# Nanobody substitutions against EspC

The target is the Streptomyces excreted virulence factor EspC (Type VII ESX diderm), possibly a single domain of it.

Target sequence: MSTEPEHGGELIPRPQRTPDALRVALARIAPHRLAEMEQQKNEAFALAAEHDTLGPLHGWMNLWAREVEVEWRYDLSARRRAALDTLHHTSDRADPAFRAAMDELHAVEDEATRAVSG

Starting nanobody binder, numbered sequentially: QLQLVESGGGLVQAGGSLRLSCTASGRTGGMGWFRQGPGKEREFVARISSSGGIMYYADSVKGRFTISRDNAKNTLYLQMNSLKSEDTAVYYCAAGAFPNSLGEDDFYSWGKGTRVTVSS

Predicted starting complex, target first:
Amino acid sequence: MSTEPEHGGELIPRPQRTPDALRVALARIAPHRLAEMEQQKNEAFALAAEHDTLGPLHGWMNLWAREVEVEWRYDLSARRRAALDTLHHTSDRADPAFRAAMDELHAVEDEATRAVSG
Amino acid sequence: QLQLVESGGGLVQAGGSLRLSCTASGRTGGMGWFRQGPGKEREFVARISSSGGIMYYADSVKGRFTISRDNAKNTLYLQMNSLKSEDTAVYYCAAGAFPNSLGEDDFYSWGKGTRVTVSS
Repeated sequence: MSTEPEHGGELIPRPQRTPDALRVALARIAPHRLAEMEQQKNEAFALAAEHDTLGPLHGWMNLWAREVEVEWRYDLSARRRAALDTLHHTSDRADPAFRAAMDELHAVEDEATRAVSG
Repeated sequence: QLQLVESGGGLVQAGGSLRLSCTASGRTGGMGWFRQGPGKEREFVARISSSGGIMYYADSVKGRFTISRDNAKNTLYLQMNSLKSEDTAVYYCAAGAFPNSLGEDDFYSWGKGTRVTVSS
């Protein structure tokens, strides 16, 4: 039984924070999300043009750098799946399990953010 | 252009409650509340996913504030209970384009703010 963190490093190194590198990485580690990523890039471009601002493009890059990191880090993606499953099966929002699952999702997101910021 | 209009601010006694609303002119992804107190930098208060199912709060407001949204009305809410003088600020609504717009840099549309003053 392996106790080491699992990540996409055996398939690819951690991608550079560029649109092309993120797309290539996502194609290798979570190809089912490519259409979502590309659709959202097209939406960001349309919004940037409509509003005469780069904000949507910066938002897209920040979001997908973080999403690719979670998918690239199998320990993070497993933690996120488990937390989302708990939320799906917990109908009472006052249940401590619901709160714990929310905190876990935020912890995963914070960890991914730190990894891609640094 | 996406427009966000906050309302519900006002003057309230310490220990009191207020409910802020933010109505969006169209579809929004993740949304959040931020605030800027006198002489301070703008700071994160709370954020919520596009579905309303995932929420996150700054430590300073946990247990006192509740973020929620009504997607049928394109409206974001912040229920503020047990208000303290330190909560005095202009509160800003923010929206991103995507379901997982959760970081401050992920938000591209901002309201003009609603003022909350908590008197002691």

Every structure and binding outcome here comes from computation, not experiment.

## Step 1: L102R, G103Y, D106E

How do these substitutions affect the starting design, the first parent?

Result: Predicted affinity is far higher. Binder Leu102 and Gly103 only grazed the target. Arg102 now lies against target His106 and forms salt bridges with Glu109 and Asp110, while Tyr103 contacts target Arg66, Glu109 and Thr113 and hydrogen-bonds to Asp110. The longer Glu106 keeps the salt bridge to target Arg66 and also reaches Asn62 and Leu63.

A positive charge and a polar ring plausibly suit this acidic patch, but the pose also shifts, so no substitution takes sole credit. Binder Arg47 loses its bridge to target Glu109, and binder Arg27 gains one to target Glu50. This design becomes the parent.

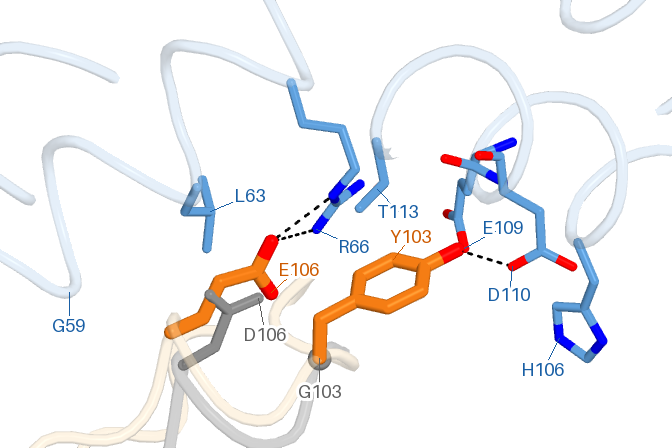
G103Y and D106E, old side chains gray and new ones orange, with target Leu63, Arg66, Glu109 and Asp110 in blue. Dashes in these pictures mark polar contacts in a single prediction; the text counts only contacts that most of the models share.

## Step 2: F98Q, Y103N, D105W

What happens when two rings become amides and a tryptophan is added?

Result: The variant underperforms the parent in silico. Binder Phe98 contacted target Gln40, Trp60 and Leu63; glutamine keeps only Gln40. Binder Asn103 retains only target Thr113. Trp105 adds contacts with target Arg17, Val116 and Ser117, apparently too little to offset the lost rings.

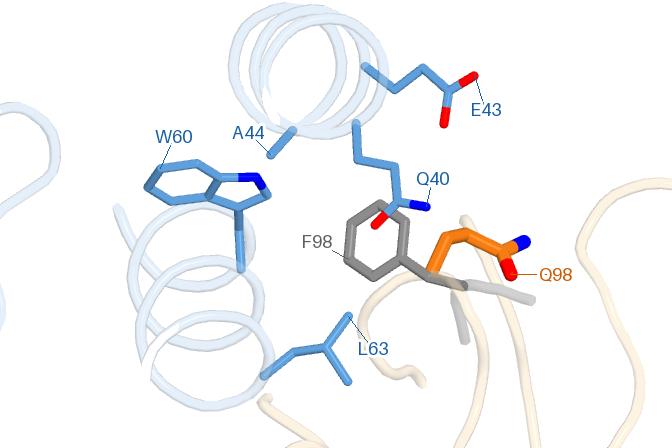
F98Q with target Gln40, Trp60 and Leu63.

## Step 3: Y103G

What does returning binder position 103 to glycine do?

Result: Predicted affinity is lower. Glycine merely brushes target Arg66, giving up the tyrosine's packing and its hydrogen bonds to Asp110 and the Glu109 backbone. Made alone, this reversal shows that binder Tyr103 contributes in the model.

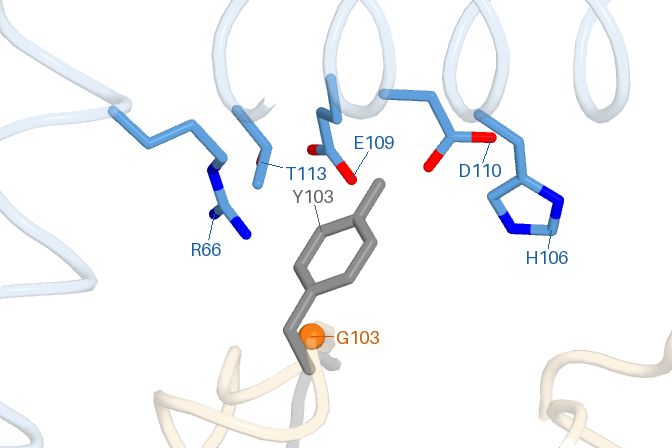
Y103G with target Arg66, Glu109, Asp110 and Thr113.

## Step 4: G29Y, R102F, Y103L

How does the binder fare with this more hydrophobic set?

Result: It underperforms badly in silico, and cannot be placed reliably on the target. Phenylalanine and leucine cannot reproduce the parent's polar side-chain bonds to target Glu109 and Asp110. That is a plausible cause, though G29Y, near target Leu47, may contribute.

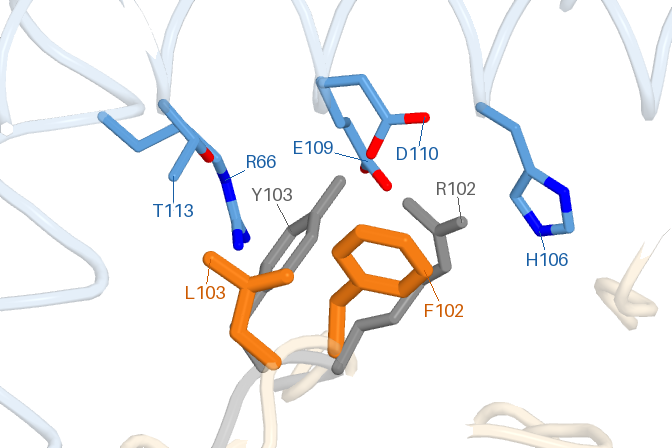
Y103L and R102F with target His106, Glu109 and Asp110.

## Step 5: S101T, R102Y, E106D

What follows when tyrosine replaces arginine alongside two conservative substitutions?

Result: Predicted affinity is much lower. Binder Tyr102 contacts target His106 and Glu109 but lacks arginine's salt bridges. The shorter Asp106 still pairs with target Arg66 yet lets go of Asn62 and Leu63, and binder Thr101 finds no stable partner. Lost charge and lost reach may both matter.

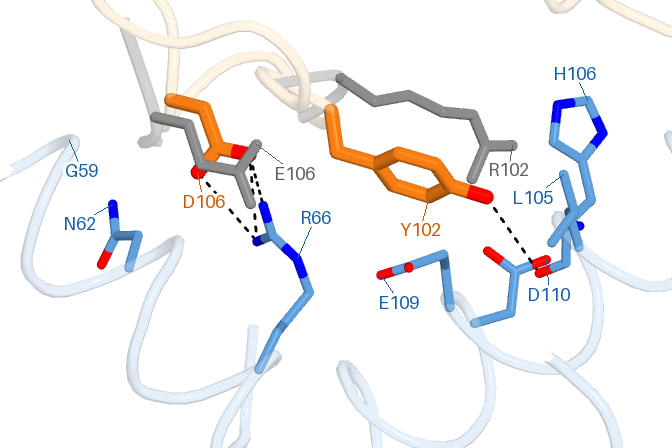
R102Y and E106D with target Asn62, Arg66, His106 and Glu109.

## Step 6: R27K, Y103S, Y108V

What do three smaller side chains do?

Result: The design falls far below the parent in silico, with no dependable binding geometry. In the parent, Arg27 pairs with target Glu50, Tyr103 bonds to target Asp110, and Tyr108 rests on target Leu47, Gly55 and Pro56. Disturbing these separate sites together probably removes too much support.

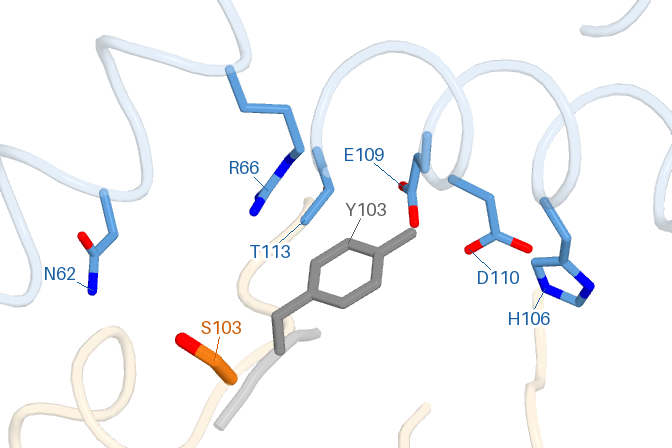
Y103S with target Arg66, Asp110 and Thr113.

## Step 7: Y108R

How does arginine compare with tyrosine at binder position 108?

Result: Predicted affinity drops sharply. Arginine keeps target Leu47 but loses Gly55 and Pro56, a surface that seems to suit an aromatic ring. Elsewhere, binder Arg27 loses its bonds to target Glu50 and His51.

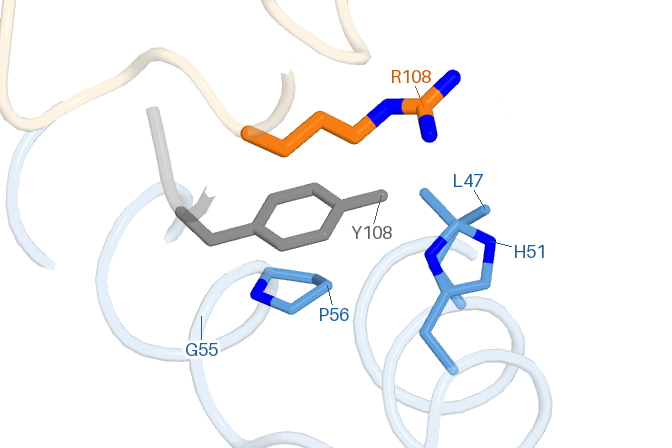
Y108R with target Leu47, His51, Gly55 and Pro56.

## Step 8: Y108L

What about leucine at the same position?

Result: Leucine greatly underperforms tyrosine in silico. The modelled complex is too uncertain to read contacts from, but hydrophobicity alone appears insufficient against target Gly55 and Pro56. A flat ring may cover them better than a branched chain.

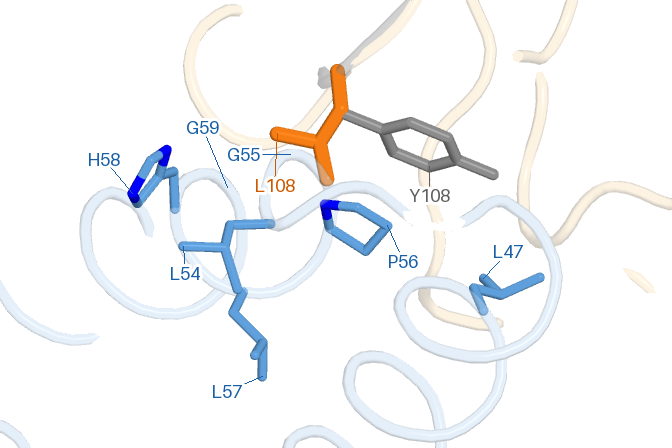
Y108L overlaid on the parent's pose, with target Leu47, Gly55 and Pro56.

## Step 9: S101G, R102Y, Y103R, E106D

What if arginine and tyrosine trade places while two nearby side chains shrink?

Result: Predicted affinity is lower. Binder Tyr102 hydrogen-bonds to target Asp110 and binder Arg103 bridges to it, but the salt bridge to target Glu109 disappears. Asp106 again loses target Asn62 and Leu63, and binder Gly101 makes little contact. The relocated charge may compensate only in part.

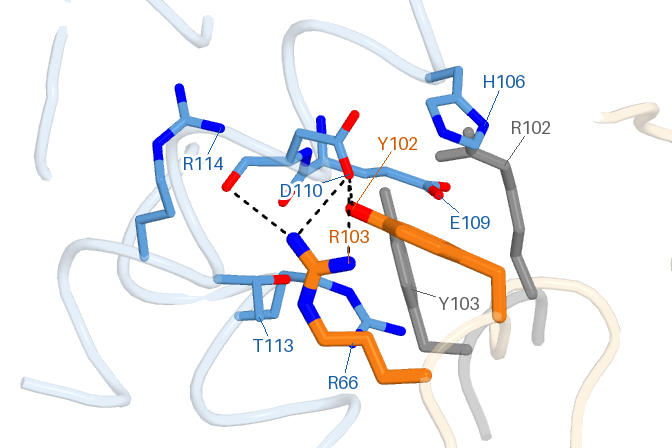
Y103R and R102Y with target Glu109, Asp110 and Thr113.

## Step 10: F98L, R102S, Y103I, E106D

How does trimming four interface side chains play out?

Result: This combination underperforms in silico. Binder Leu98 keeps phenylalanine's partners, but Ser102 offers a hydrogen bond to target Glu109 in place of salt bridges. Ile103 contacts target Arg66 and Thr113 without hydrogen bonding, and Asp106 keeps only target Arg66. The thinner polar network is a likely cost.

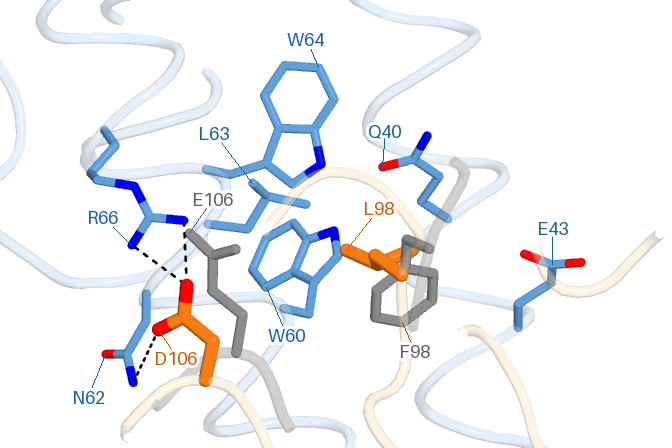
F98L and E106D with target Gln40, Trp60, Leu63 and Arg66.

## Step 11: S50R, G96S, S101T, Y108F

What comes of an added arginine and three modest substitutions?

Result: Predicted affinity is higher. Where binder Ser50 had no stable partner, Arg50 forms a salt bridge with target Glu43. Phe108 keeps a ring on target Gly55 and Pro56, exchanging Leu47 for His51. Binder Ser96 and Thr101 make little or no contact. The new bridge may explain the gain, though it is not tested alone. All four substitutions pass into the new parent.

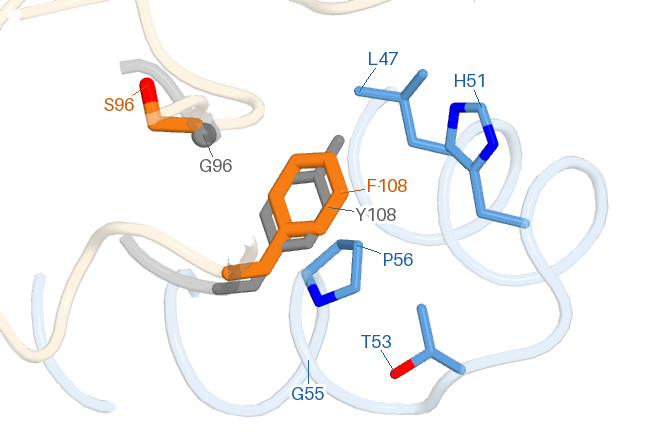
Y108F and G96S with target Leu47, His51, Gly55 and Pro56.

## Step 12: F98R, R102F, Y103R

What happens when rings become arginines and an arginine becomes a ring?

Result: In silico, the variant underperforms by a wide margin. Binder Arg98 keeps only target Leu63 of phenylalanine's partners, and Phe102 scarcely reaches target His106 and Glu109. Arg103 does bridge to target Glu109 and Asp110, but both new arginines sit near target Arg66, where repulsion is likely.

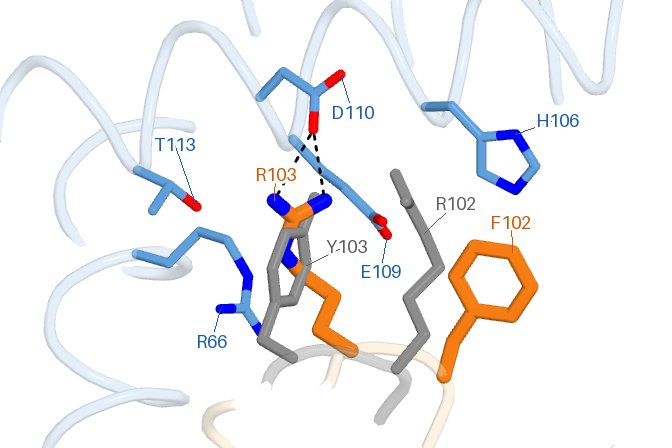
Y103R and R102F with target Arg66, His106, Glu109 and Asp110.

## Step 13: D105G

What does removing the side chain of binder Asp105 do?

Result: Glycine outperforms aspartate in silico. The binder's backbone hydrogen bond to target Asn62 survives, while packing against that residue is lost. The contacts do not explain the gain; glycine may let the loop settle more easily. G105 is the only new residue carried into the parent.

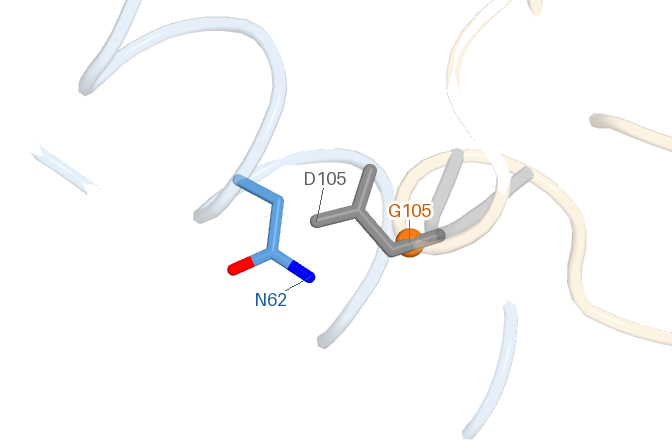
D105G with target Asn62.

## Step 14: G26R, G29Y, S96A

How do two enlarged side chains and a removed hydroxyl fare?

Result: Predicted affinity is far lower. Unlike the glycines, which hardly met the target, Arg26 and Tyr29 both hydrogen-bond to target Glu50. However, binder Gln1 and Arg27 lose their backbone bonds to target His51, and Ala96 loses a faint contact with target Leu47. The added bulk may displace the loop.

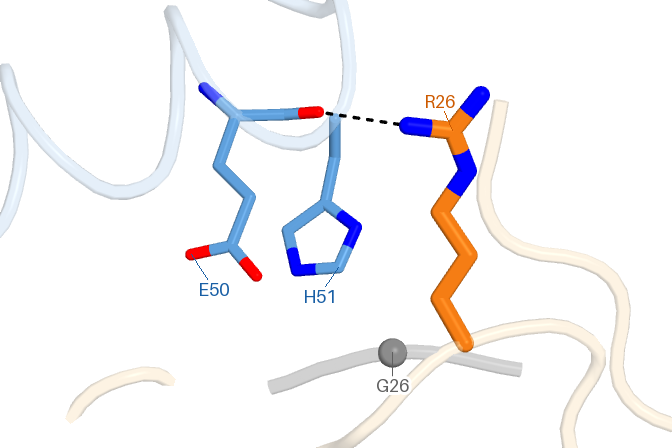
G26R with target Glu50 and His51.

## Step 15: F98Y

What difference does a hydroxyl on binder Phe98 make?

Result: Predicted affinity falls steeply. Tyrosine keeps target Gln40, Gly59, Trp60 and Leu63, adds hydrogen bonds to the Gly59 and Trp60 backbone, and loses Ala44. The contacts hardly account for so large a drop. Perhaps burying a hydroxyl in this largely nonpolar pocket is costly.

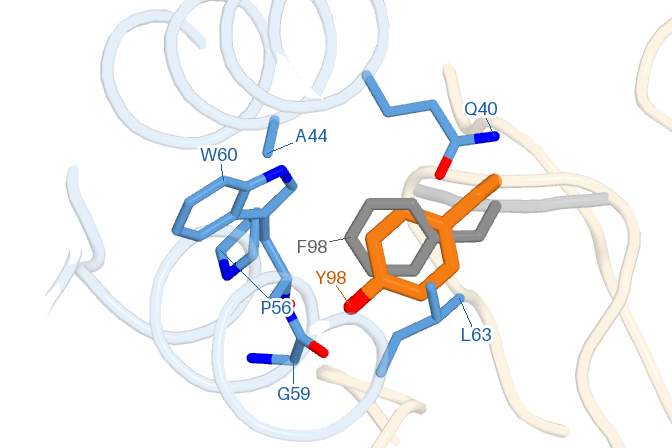
F98Y with target Ala44, Gly59, Trp60 and Leu63.

## Step 16: T28L, S96E, F98Y

How does that tyrosine behave alongside two other substitutions?

Result: The trio strongly underperforms in silico and yields no trustworthy pose. F98Y was already damaging alone, so the effects of replacing binder Thr28 and Ser96, both at the edge of target Leu47, remain unknown.

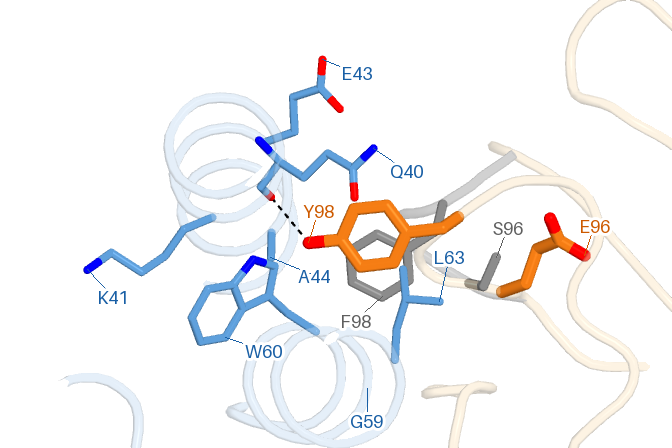
F98Y and S96E with target Gln40, Glu43, Ala44 and Trp60.

## Step 17: R102Y

What does tyrosine at binder position 102 do on its own?

Result: Predicted affinity is much lower. Arginine held target His106 and bridged to Glu109 and Asp110, whereas tyrosine only skims Arg66. Binder Arg27 also loses its bridge to target Glu50. This isolated change supports a preference for positive charge facing the acidic pair.

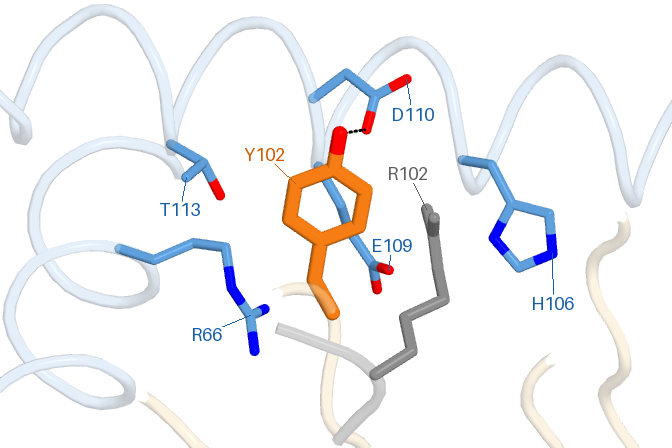
R102Y with target Arg66, His106, Glu109 and Asp110.

## Step 18: Y103S

How does serine compare with tyrosine at binder position 103?

Result: Serine underperforms heavily in silico. It just reaches target Thr113, losing the packing against Arg66 and Glu109 and the hydrogen bonds to Asp110. The ring seems to supply both contact surface and the reach its hydroxyl needs.

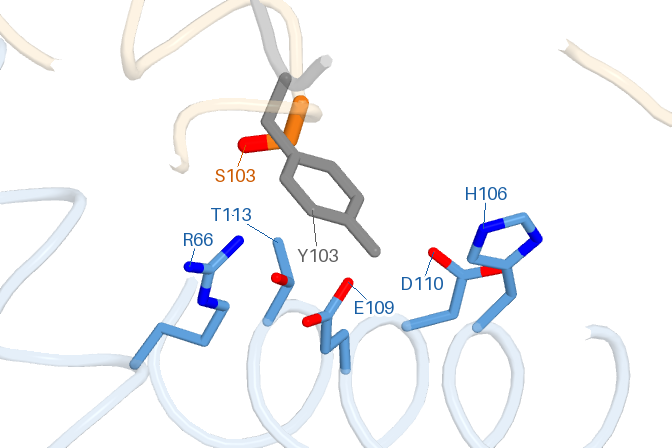
Y103S with target Arg66, Glu109, Asp110 and Thr113.

## Step 19: R27S, N100P, T101Y

What is the effect of these substitutions across two binder loops?

Result: The variant has far lower predicted affinity. Binder Ser27 hydrogen-bonds to target Glu50 and His51 but lacks arginine's bridges to Glu43 and Glu50 and its contact with Leu47. Tyr101 gains packing against target Arg66 and Glu109, while binder Pro100 has no lasting contact. Lost charge or a stiffened loop could be responsible.

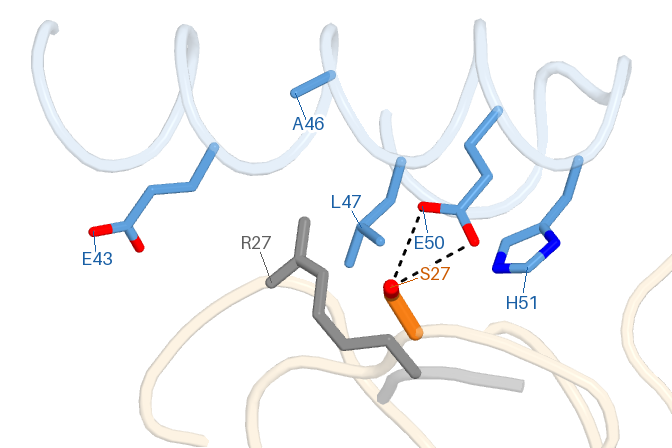
R27S with target Glu43, Leu47, Glu50 and His51.

## The final design: S50R, G96S, S101T, L102R, G103Y, D105G, D106E, Y108F

The best design is the one from step 13, which also carries the substitutions of steps 1 and 11. Its predicted affinity is far higher than the starting design's, and its interface is modelled with confidence.

Final sequence: QLQLVESGGGLVQAGGSLRLSCTASGRTGGMGWFRQGPGKEREFVARISRSGGIMYYADSVKGRFTISRDNAKNTLYLQMNSLKSEDTAVYYCAASAFPNTRYEGEFFSWGKGTRVTVSS

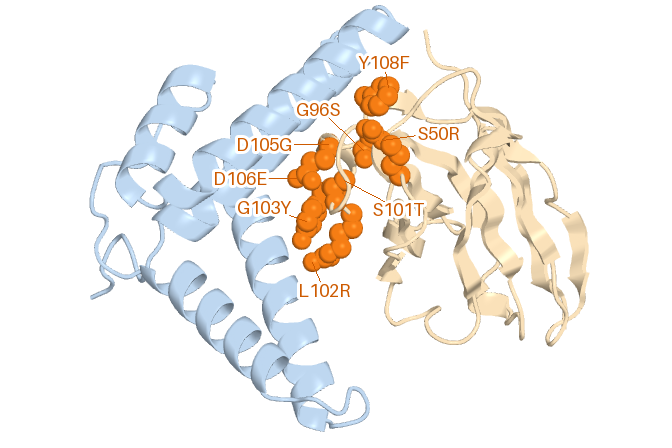
The final complex, with the target pale blue, the binder pale orange and side chains that differ from the start as orange spheres.

## What this target wants from a binder

The predictions favor arginine at binder position 102, facing target Glu109 and Asp110, and tyrosine at binder position 103, packing beside them and bonding to Asp110. They also favor phenylalanine at binder position 98, among target Ala44, Trp60 and Leu63, and an aromatic ring at binder position 108, over target Gly55 and Pro56. Single substitutions support each of these, as well as glycine at binder position 105.

Salt bridges appear to add support: binder Glu106 with target Arg66, binder Arg27 with target Glu43 and Glu50, and binder Arg50 with target Glu43. These positions change only in combinations, so their individual value is less certain.

The predictions disfavor removing the charge at binder position 102, shrinking Tyr103, adding a hydroxyl to Phe98 and replacing the ring at 108. More tentatively, they argue against positive charge near target Arg66 and bulk at binder Gly26 and Gly29. New hydrogen bonds do not guarantee higher predicted affinity, especially when established contacts are lost in exchange.